A glutamate at the end of a helix stood out on the target, an antibiotic biosynthesis monooxygenase from Enterococcus. The starting antibody Fv met it with a salt bridge, hydrogen bonds and an aromatic ring, and also covered the loop and strand that followed.

Target sequence: MYIRTVAFDVRPEGKDIFYKKIAKDVASMKEFEGCLATEAWLAETKKSVTFQLVSKWQEKKHFQAWLKRPEHLQKHRDAHRAEKEGQEKPSIVLSKTSQEFSLITE

Starting Fv: VH: QITLKESGPTLVKPTQTLTLTCTFSGFSLDKPGISLSWIRQPPGKALEWLASINRYDYKVNNPSLKSRLTVTKDTSKNQVVLTMTNMDPVDTATYYCARVLKGWDLTRRMDVWGQGTLVTVSS VL: DIQMTQSPSSLSTSVGDRVTITCRASQGIINNVAWYQQKPGKAPKLLIYAASRLQSGVASRFSGSGSGTDFTFTISSLQPEDVATYFCQQTRYFPFTFGQGTKLEIK

Co-folded model of the target and the binder:
């Protein structure tokens, strides 16, 4: 069993936009075979909002398939094009921390 | 009304490649939580899940058959195609395609099946 | 691969009787079990999913229960049209595997 965690620290003004992003990511993970569980947590401070995404997968390759999905790749290309055209808005993400784990108990 | 129909050859010689097409109507593979699976049943035996494909073109094959199976889709034609290489008499079975629904709680069900097509592999 | 062990392999009983079929998974699958009815020459028909949820349009005499590794399928009062083979399927870990089936007959 492969466990993936991602924590995003986000500017307070970006909370609602990022909430929608995280909710969409959680919903899309559930469509992939090998996804066993997925959820997201939220914690707020005066300076930032933390979104903690936790997902469990039968194998690492199933998570990698979700990561490489066409919708994800298209969103990445759209952001790159907007940056090139000088239309990109300032980033709301302050930091991103990813960790991966193996299950040690059943 | 949701329907699925399997089509392709009913007789295949050993070592040949089988190509089956599932043509469906009344739903779209581009909707969240919908995928399509191939399942087979040898005469008088248990069902065996073969492969599935979802709207992201994510494909999962039964590991026991992994190198022999290819699944592709053509959403403009409402078709999913199964290709199975190096057919052997033990692959004689009725082949089904089925719509798969995956719920918010990650439970799955194959709620609508095609009628199936018998494929005989003989020398 | 997860083995689904179904019991009994065949069953002969009378109209109106309560029918019980069991399915055991080789490891825990929470509630990820579906039950199908298959009549000769026909495709399987979904009856129960998520161990206990009745599929739309399926008669209420069909039910399911269990969690973890042990699952039960029940027909509360057997009808003549229920003569068929019944299969369980686990849907948590791929490859998704089926039980060998229970052939149900009326004596």
């Amino acid at each position: 069993m492969y466990i993936r965690t991602v924590a995003f620290d986000v500017r307070p003004e970006g909370k609602d936009i990022f909430y929608k992003k995280i909710a969409k990511d959680v919903a899309s993970m559930k469509e992939f075979e090998g996804c066993l569980a997925t959820e997201a947590w939220l914690a707020e401070t005066k300076k930032s909002v933390t979104f903690q995404l936790v997902s469990k997968w039968q194998e690492k390759k199933h998570f990698q398939a979700w990561l490489k999905r066409p919708e994800h790749l298209q969103k990445h290309r759209d952001a790159h094009r907007a940056e090139k055209e000088g239309q990109e808005k300032p980033s709301i993400v302050l930091s991103k921390t990813s960790q991966e784990f193996s299950l040690i108990t059943e | 009304q949701i329907t699925l129909k399997e089509s392709g050859p009913t007789l295949v010689k050993p070592t040949q490649t089988l190509t089956l097409t599932c043509t469906f109507s009344g739903f779209s593979l581009d909707k969240p939580g919908i995928s399509l699976s191939w399942i087979r049943q040898p005469p008088g035996k248990a069902l065996e899940w073969l492969a599935s494909i979802n709207r992201y073109d994510y494909k999962v094959n039964n590991p026991s058959l992994k190198s022999r199976l290819t699944v592709t889709k053509d959403t403009s034609k409402n078709q999913v195609v199964l290709t199975m290489t190096n057919m052997d008499p033990v692959d004689t079975a009725t082949y089904y395609c089925a719509r798969v629904l995956k719920g918010w709680d990650l439970t799955r069900r194959m709620d609508v099946w095609g009628q199936g097509t018998l494929v005989t592999v003989s020398s | 691969d997860i083995q689904m062990t179904q019991s009994p392999s065949s069953l002969s009983t009378s109209v109106g009787d309560r029918v019980t079929i069991t399915c055991r998974a080789s490891q825990g699958i929470i509630n990820n079990v579906a039950w199908y009815q298959q009549k000769p020459g026909k495709a399987p028909k979904l009856l129960i999913y998520a161990a206990s949820r009745l599929q739309s349009g399926v008669a209420s005499r069909f039910s399911g229960s269990g969690s973890g590794t042990d699952f039960t399928f029940t027909i509360s009062s057997l009808q003549p049209e229920d003569v068929a083979t019944y299969f369980c399927q686990q849907t948590r870990y791929f490859p998704f595997t089926f039980g060998q089936g229970t052939k149900l007959e009326i004596k």

All structures and effects on binding described here were computed, and none was measured. Numbering runs sequentially along each chain; binder residues carry VH or VL, and those without a prefix belong to the target. Each design was built on, and compared with, the best so far, called the reference.

The first design, VH Ser35Arg/VL Arg92Tyr, was far inferior to the starting Fv by the score. VH Ser35 had only grazed Glu33, while VL Arg92 had rested against Leu36. An arginine near a glutamate looks attractive, but it may have needed more room than a serine left. The complex could not be modelled reliably, so this remained a guess.

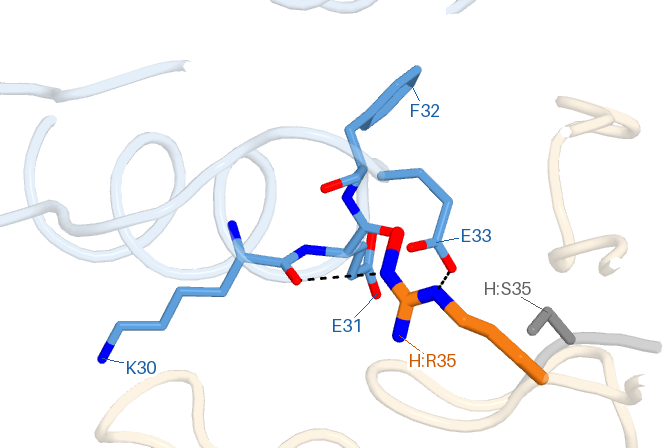
VH Ser35Arg beside target Lys30, Glu31, Phe32 and Glu33, with the old side chain gray, the new one orange and target residues blue. Here and below, any dashes link polar atoms that lie close in one sampled model; the text follows the consensus of the predictions, so the two can differ.

VH Arg55Lys/VL Arg92Leu brought a large predicted loss. VH Arg55 had formed the salt bridge with Glu31, the helix-end glutamate. Lysine kept the charge but lacked arginine's broad hydrogen-bonding group, and leucine offered Leu36 a shorter, uncharged partner. With no dependable placement of the Fv, neither mutation could be singled out.

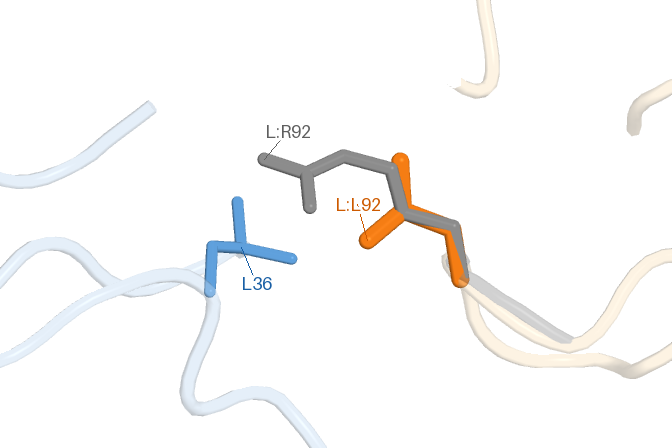
VL Arg92Leu, overlaid on the reference pose, beside target Leu36.

With VH Asn54Ile/VH Tyr56Asp, the modelled interaction got much weaker. VH Asn54 had hydrogen-bonded to the Glu31 backbone, and VH Tyr56 had lain against Glu31, Phe32, Arg69 and Pro70 while bonding to Glu71. The new arrangement was uncertain, but an isoleucine side chain cannot form hydrogen bonds, and aspartate probably suited the nearby glutamates poorly.

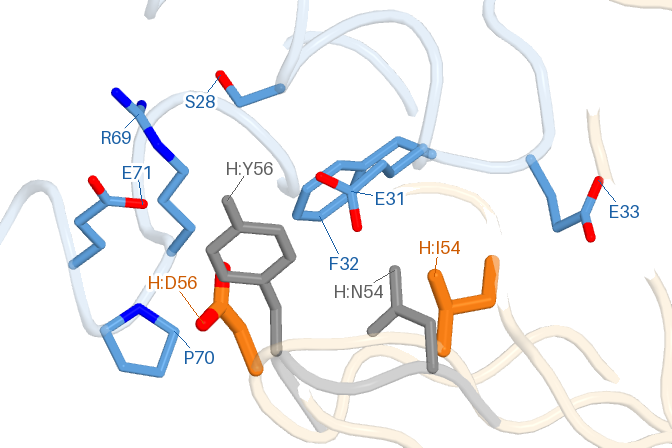
VH Asn54Ile/VH Tyr56Asp, overlaid on the reference pose, near target Glu31, Phe32, Arg69, Pro70 and Glu71.

VH Val60Leu/VH Trp104Asp gave a predicted gain and became the reference. VH Leu60 touched Glu33 as the valine had, and VH Asp104 kept the backbone hydrogen bond to Lys30, so the contacts did not explain the gain. A longer hydrophobic side chain, or a negative charge near that lysine, may have helped.

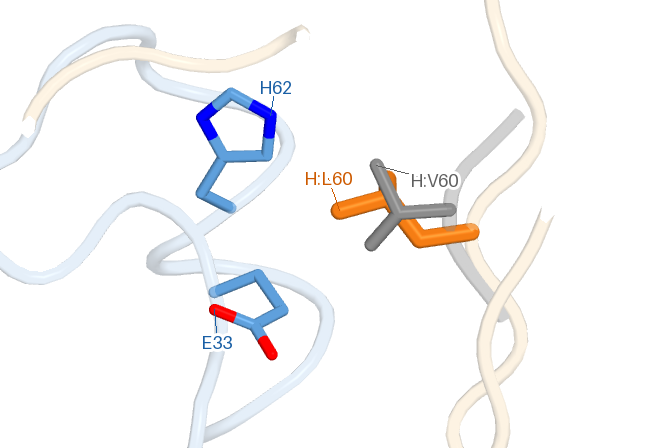
VH Val60Leu beside target Glu33 and His62.

By the score, VH Tyr56Val/VL Tyr93Gly was far inferior to this new reference. VH Tyr56 had covered Glu31, Phe32 and Arg69, and VL Tyr93 had covered Leu36 and Gln58. No trustworthy complex emerged, plausibly because removing both rings took packing surface from both chains at once.

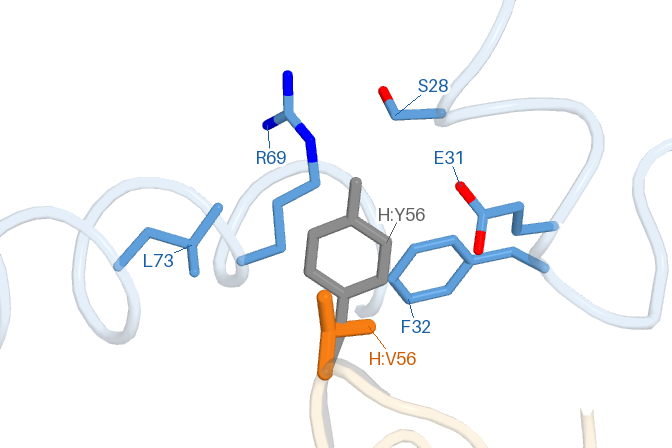
VH Tyr56Val, overlaid on the reference pose, near target Glu31, Phe32 and Arg69.

VH Asp104Tyr/VL Tyr93Val weakened the modelled interaction. VH Tyr104 retained the bond to Lys30, which used the binder's backbone. VL Val93 still reached Gln58 but no longer Leu36, and hydrogen bonds disappeared between VL Arg92 and the Leu36 backbone and between VH Gly33 and Glu31. Either poorer coverage of Leu36 or the loss of the aspartate's charge could have been responsible.

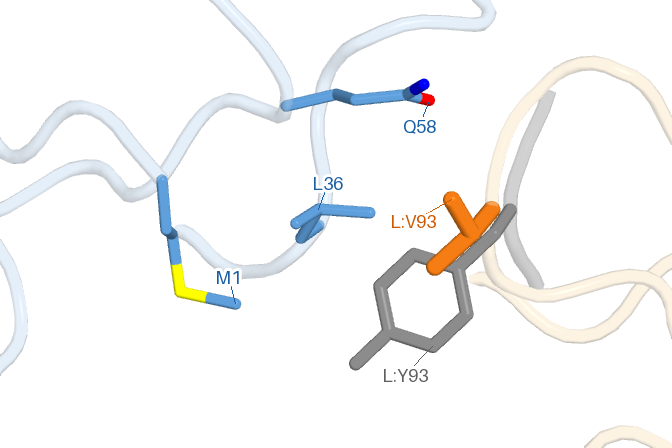
VL Tyr93Val near target Met1, Leu36 and Gln58.

The single mutation VL Arg53Lys was superior by the score and was carried forward. Neither side chain at this CDR-L2 position made lasting contact with the target. Elsewhere, VH Asn54 moved its hydrogen bond from the Glu31 backbone to Glu33, and VH Tyr58 gained contact with His62 but lost its bond to the Glu33 backbone. VH Asp104 also released Lys30. Any effect was presumably indirect, and its cause was unclear.

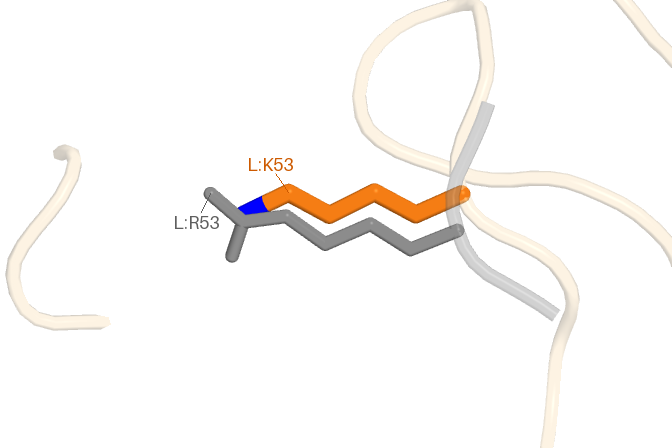
VL Arg53Lys, with no target residue close enough to be drawn.

Next came VH Pro32Arg/VH Tyr56Val, a large predicted loss. Where the CDR-H1 proline had scarcely met Glu31, VH Arg32 formed a salt bridge with it and bonded to the Ala27 backbone. VH Val56, however, touched only Phe32, giving up the tyrosine's bond to Glu31 and its contact with Arg69 and Pro70. VH Gly33 lost its bond to Glu31 too. A new salt bridge apparently could not offset the disruption around it.

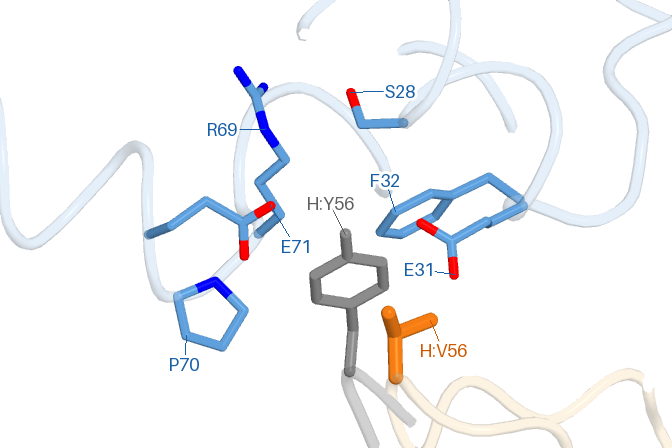
VH Tyr56Val among target Glu31, Phe32, Arg69 and Pro70.

VH Ile34Val/VH Arg108Tyr made the modelled interaction stronger, and this design became the reference. VH position 34 had no persistent target contact before or after. In CDR-H3, VH Arg108 had merely brushed Phe32, Glu33 and Gly34, whereas the tyrosine hydrogen-bonded to the Gly34 backbone. Glycine leaves its backbone accessible, which can suit a hydroxyl held out on a rigid ring. That bond was a likely contributor, although the two mutations were not tested separately.

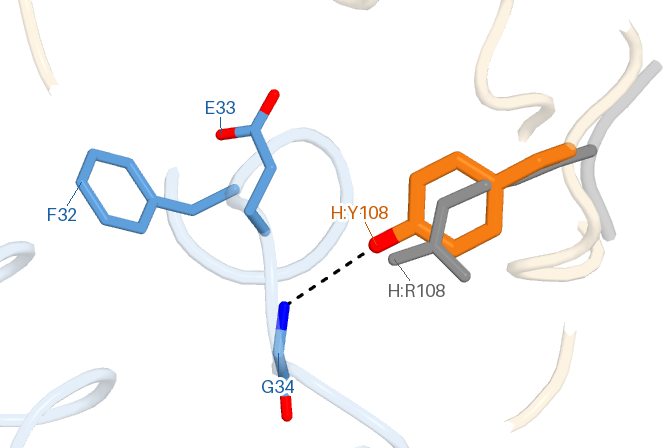
VH Arg108Tyr beside target Phe32, Glu33 and Gly34.

The design carrying VH Tyr56Asn/VH Tyr58Arg was far inferior by the score. VH Asn56 made no stable contact, abandoning Glu31, Phe32 and Arg69. VH Tyr58 had spanned Phe32, Glu33, His62 and Ala65, but arginine kept only Phe32 and formed no salt bridge with Glu33. The two CDR-H2 rings seemed to provide a breadth of packing that these polar replacements could not.

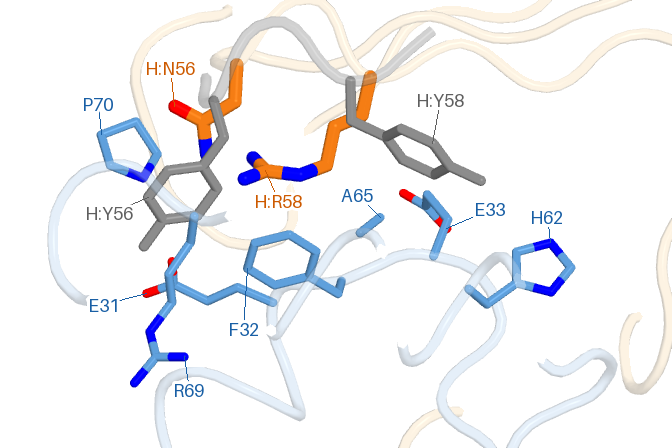
VH Tyr56Asn/VH Tyr58Arg facing target Glu31, Phe32, Glu33, His62, Ala65 and Arg69.

VH Tyr108Ala/VL Arg92Glu produced a large predicted loss. Alanine could not reach the Gly34 backbone, and VL Glu92 hardly met Leu36, against which the arginine had packed. The glutamate also added negative charge to a binder facing an already acidic site. Either mutation, or both, could have accounted for the result.

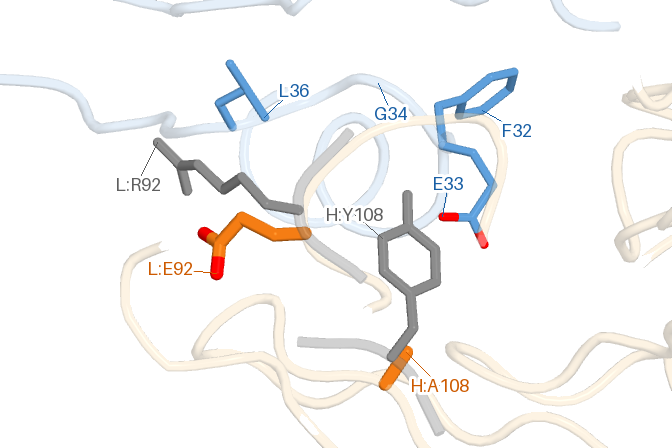
VH Tyr108Ala/VL Arg92Glu near target Phe32, Glu33, Gly34 and Leu36.

On its own, VH Lys102Trp left the modelled interaction much weaker. This CDR-H3 lysine had hydrogen-bonded to the backbones of Lys30, Phe32 and Cys35 while lying along Lys30 and Glu31. Tryptophan kept only the Lys30 bond and contact with Glu31. A lysine's ammonium group can donate in several directions, which probably suited the carbonyls exposed where the helix turned into the loop; an indole has just one donor.

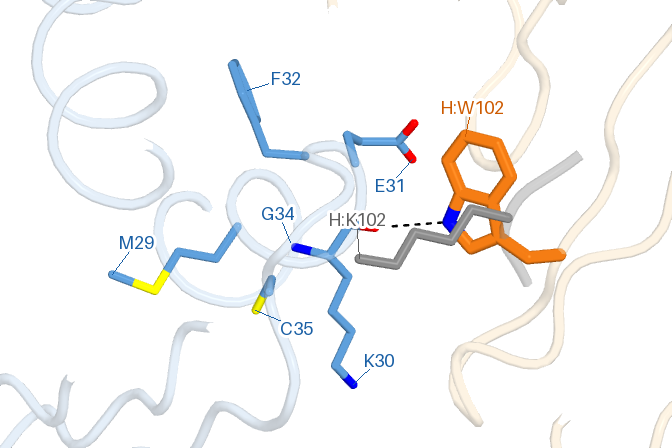
VH Lys102Trp beside target Lys30, Glu31, Phe32 and Cys35.

VH Tyr56Asn/VH Tyr58Gln was inferior to the reference by the score. VH Asn56 touched only Phe32. VH Gln58 lost His62 but held Phe32, Glu33 and Ala65, and it bonded to the Glu33 backbone. Because the earlier design with VH Arg58 had the same asparagine and the same reference, the milder loss here suggested that glutamate preserved more of the tyrosine's role than arginine did.

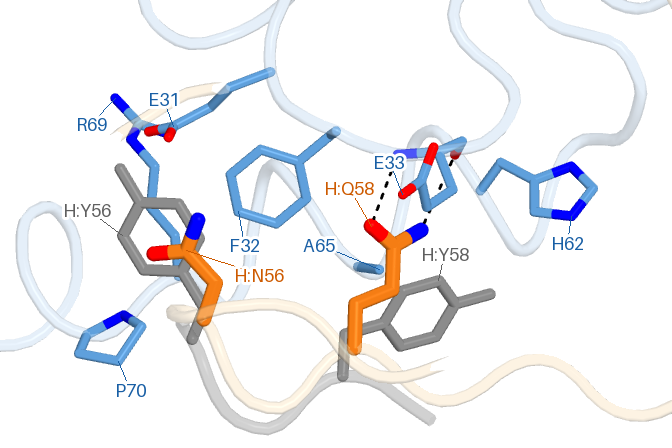
VH Tyr56Asn/VH Tyr58Gln facing target Glu31, Phe32, Glu33, His62, Ala65 and Arg69.

For VH Lys102Val, the result was a predicted loss. Valine only skimmed Lys30 and Glu31 and made none of the lysine's bonds to the target backbone. It nevertheless cost less than tryptophan, so lost hydrogen bonds could not be the whole explanation. A small side chain may have let its neighbours adjust more easily, and VH Tyr58 did regain its bond to the Glu33 backbone.

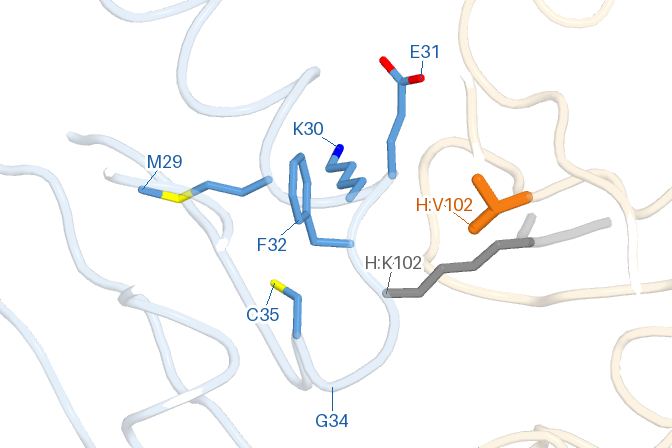
VH Lys102Val beside target Lys30, Glu31, Phe32 and Cys35.

With VH Lys102Arg/VH Tyr108Phe, the modelled interaction became far weaker. Arginine preserved the charge and the bond to the Lys30 backbone, but lost those to Phe32 and Cys35. Phenylalanine, lacking the hydroxyl, lost the Gly34 bond and had no lasting contact. Although their shares could not be separated, both conservative mutations appeared to disturb precise hydrogen-bond geometry.

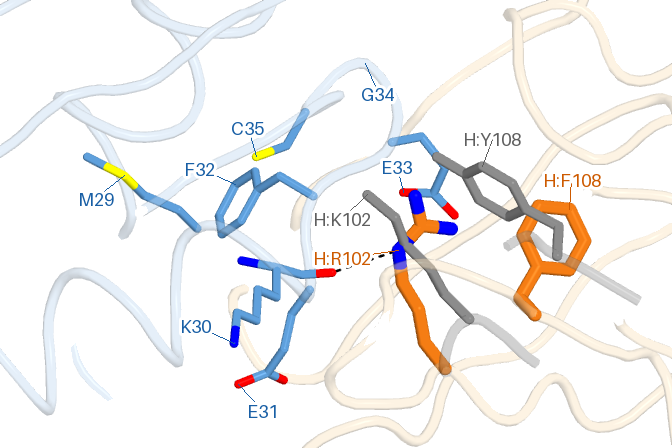
VH Lys102Arg/VH Tyr108Phe along target residues Met29 to Cys35.

The best design overall was therefore the reference established by VH Ile34Val/VH Arg108Tyr, which also carried VH Val60Leu/VH Trp104Asp/VL Arg53Lys. It was far superior to the starting Fv by the score, and its interface was predicted with confidence.

Final Fv: VH: QITLKESGPTLVKPTQTLTLTCTFSGFSLDKPGVSLSWIRQPPGKALEWLASINRYDYKLNNPSLKSRLTVTKDTSKNQVVLTMTNMDPVDTATYYCARVLKGDDLTYRMDVWGQGTLVTVSS VL: DIQMTQSPSSLSTSVGDRVTITCRASQGIINNVAWYQQKPGKAPKLLIYAASKLQSGVASRFSGSGSGTDFTFTISSLQPEDVATYFCQQTRYFPFTFGQGTKLEIK

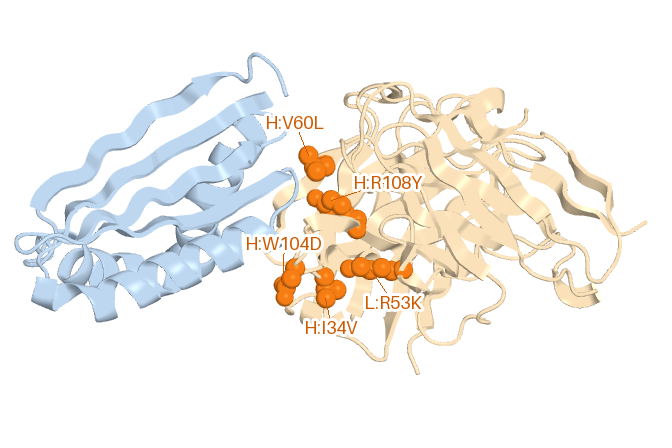
The whole final complex, with the target pale blue, the binder pale orange and side chains that differ from the start as orange spheres.

The predictions favored a binder that bonded to the target backbone from Lys30 to Cys35, using lysine at VH 102, the best-supported single preference at the interface, and tyrosine at VH 108. They favored tyrosines at VH 56 and VH 58 over Phe32 and the neighbouring helix, with VH Gly33 and VH Arg55 holding Glu31, and VH Asn54 and VH Leu60 meeting Glu33. VL Arg92, VL Tyr93 and VL Phe94 covered the region around Leu36 and Gln58. VH Val34, VH Asp104 and VL Lys53 came with predicted gains despite making no steady contact in the final complex.

The predictions disfavored replacing VH Lys102 and, on the evidence of paired mutations, removing the interface tyrosines or exchanging VH Arg55 or VL Arg92. Extra arginines near the two glutamates did not make up for lost packing and well-placed hydrogen bonds.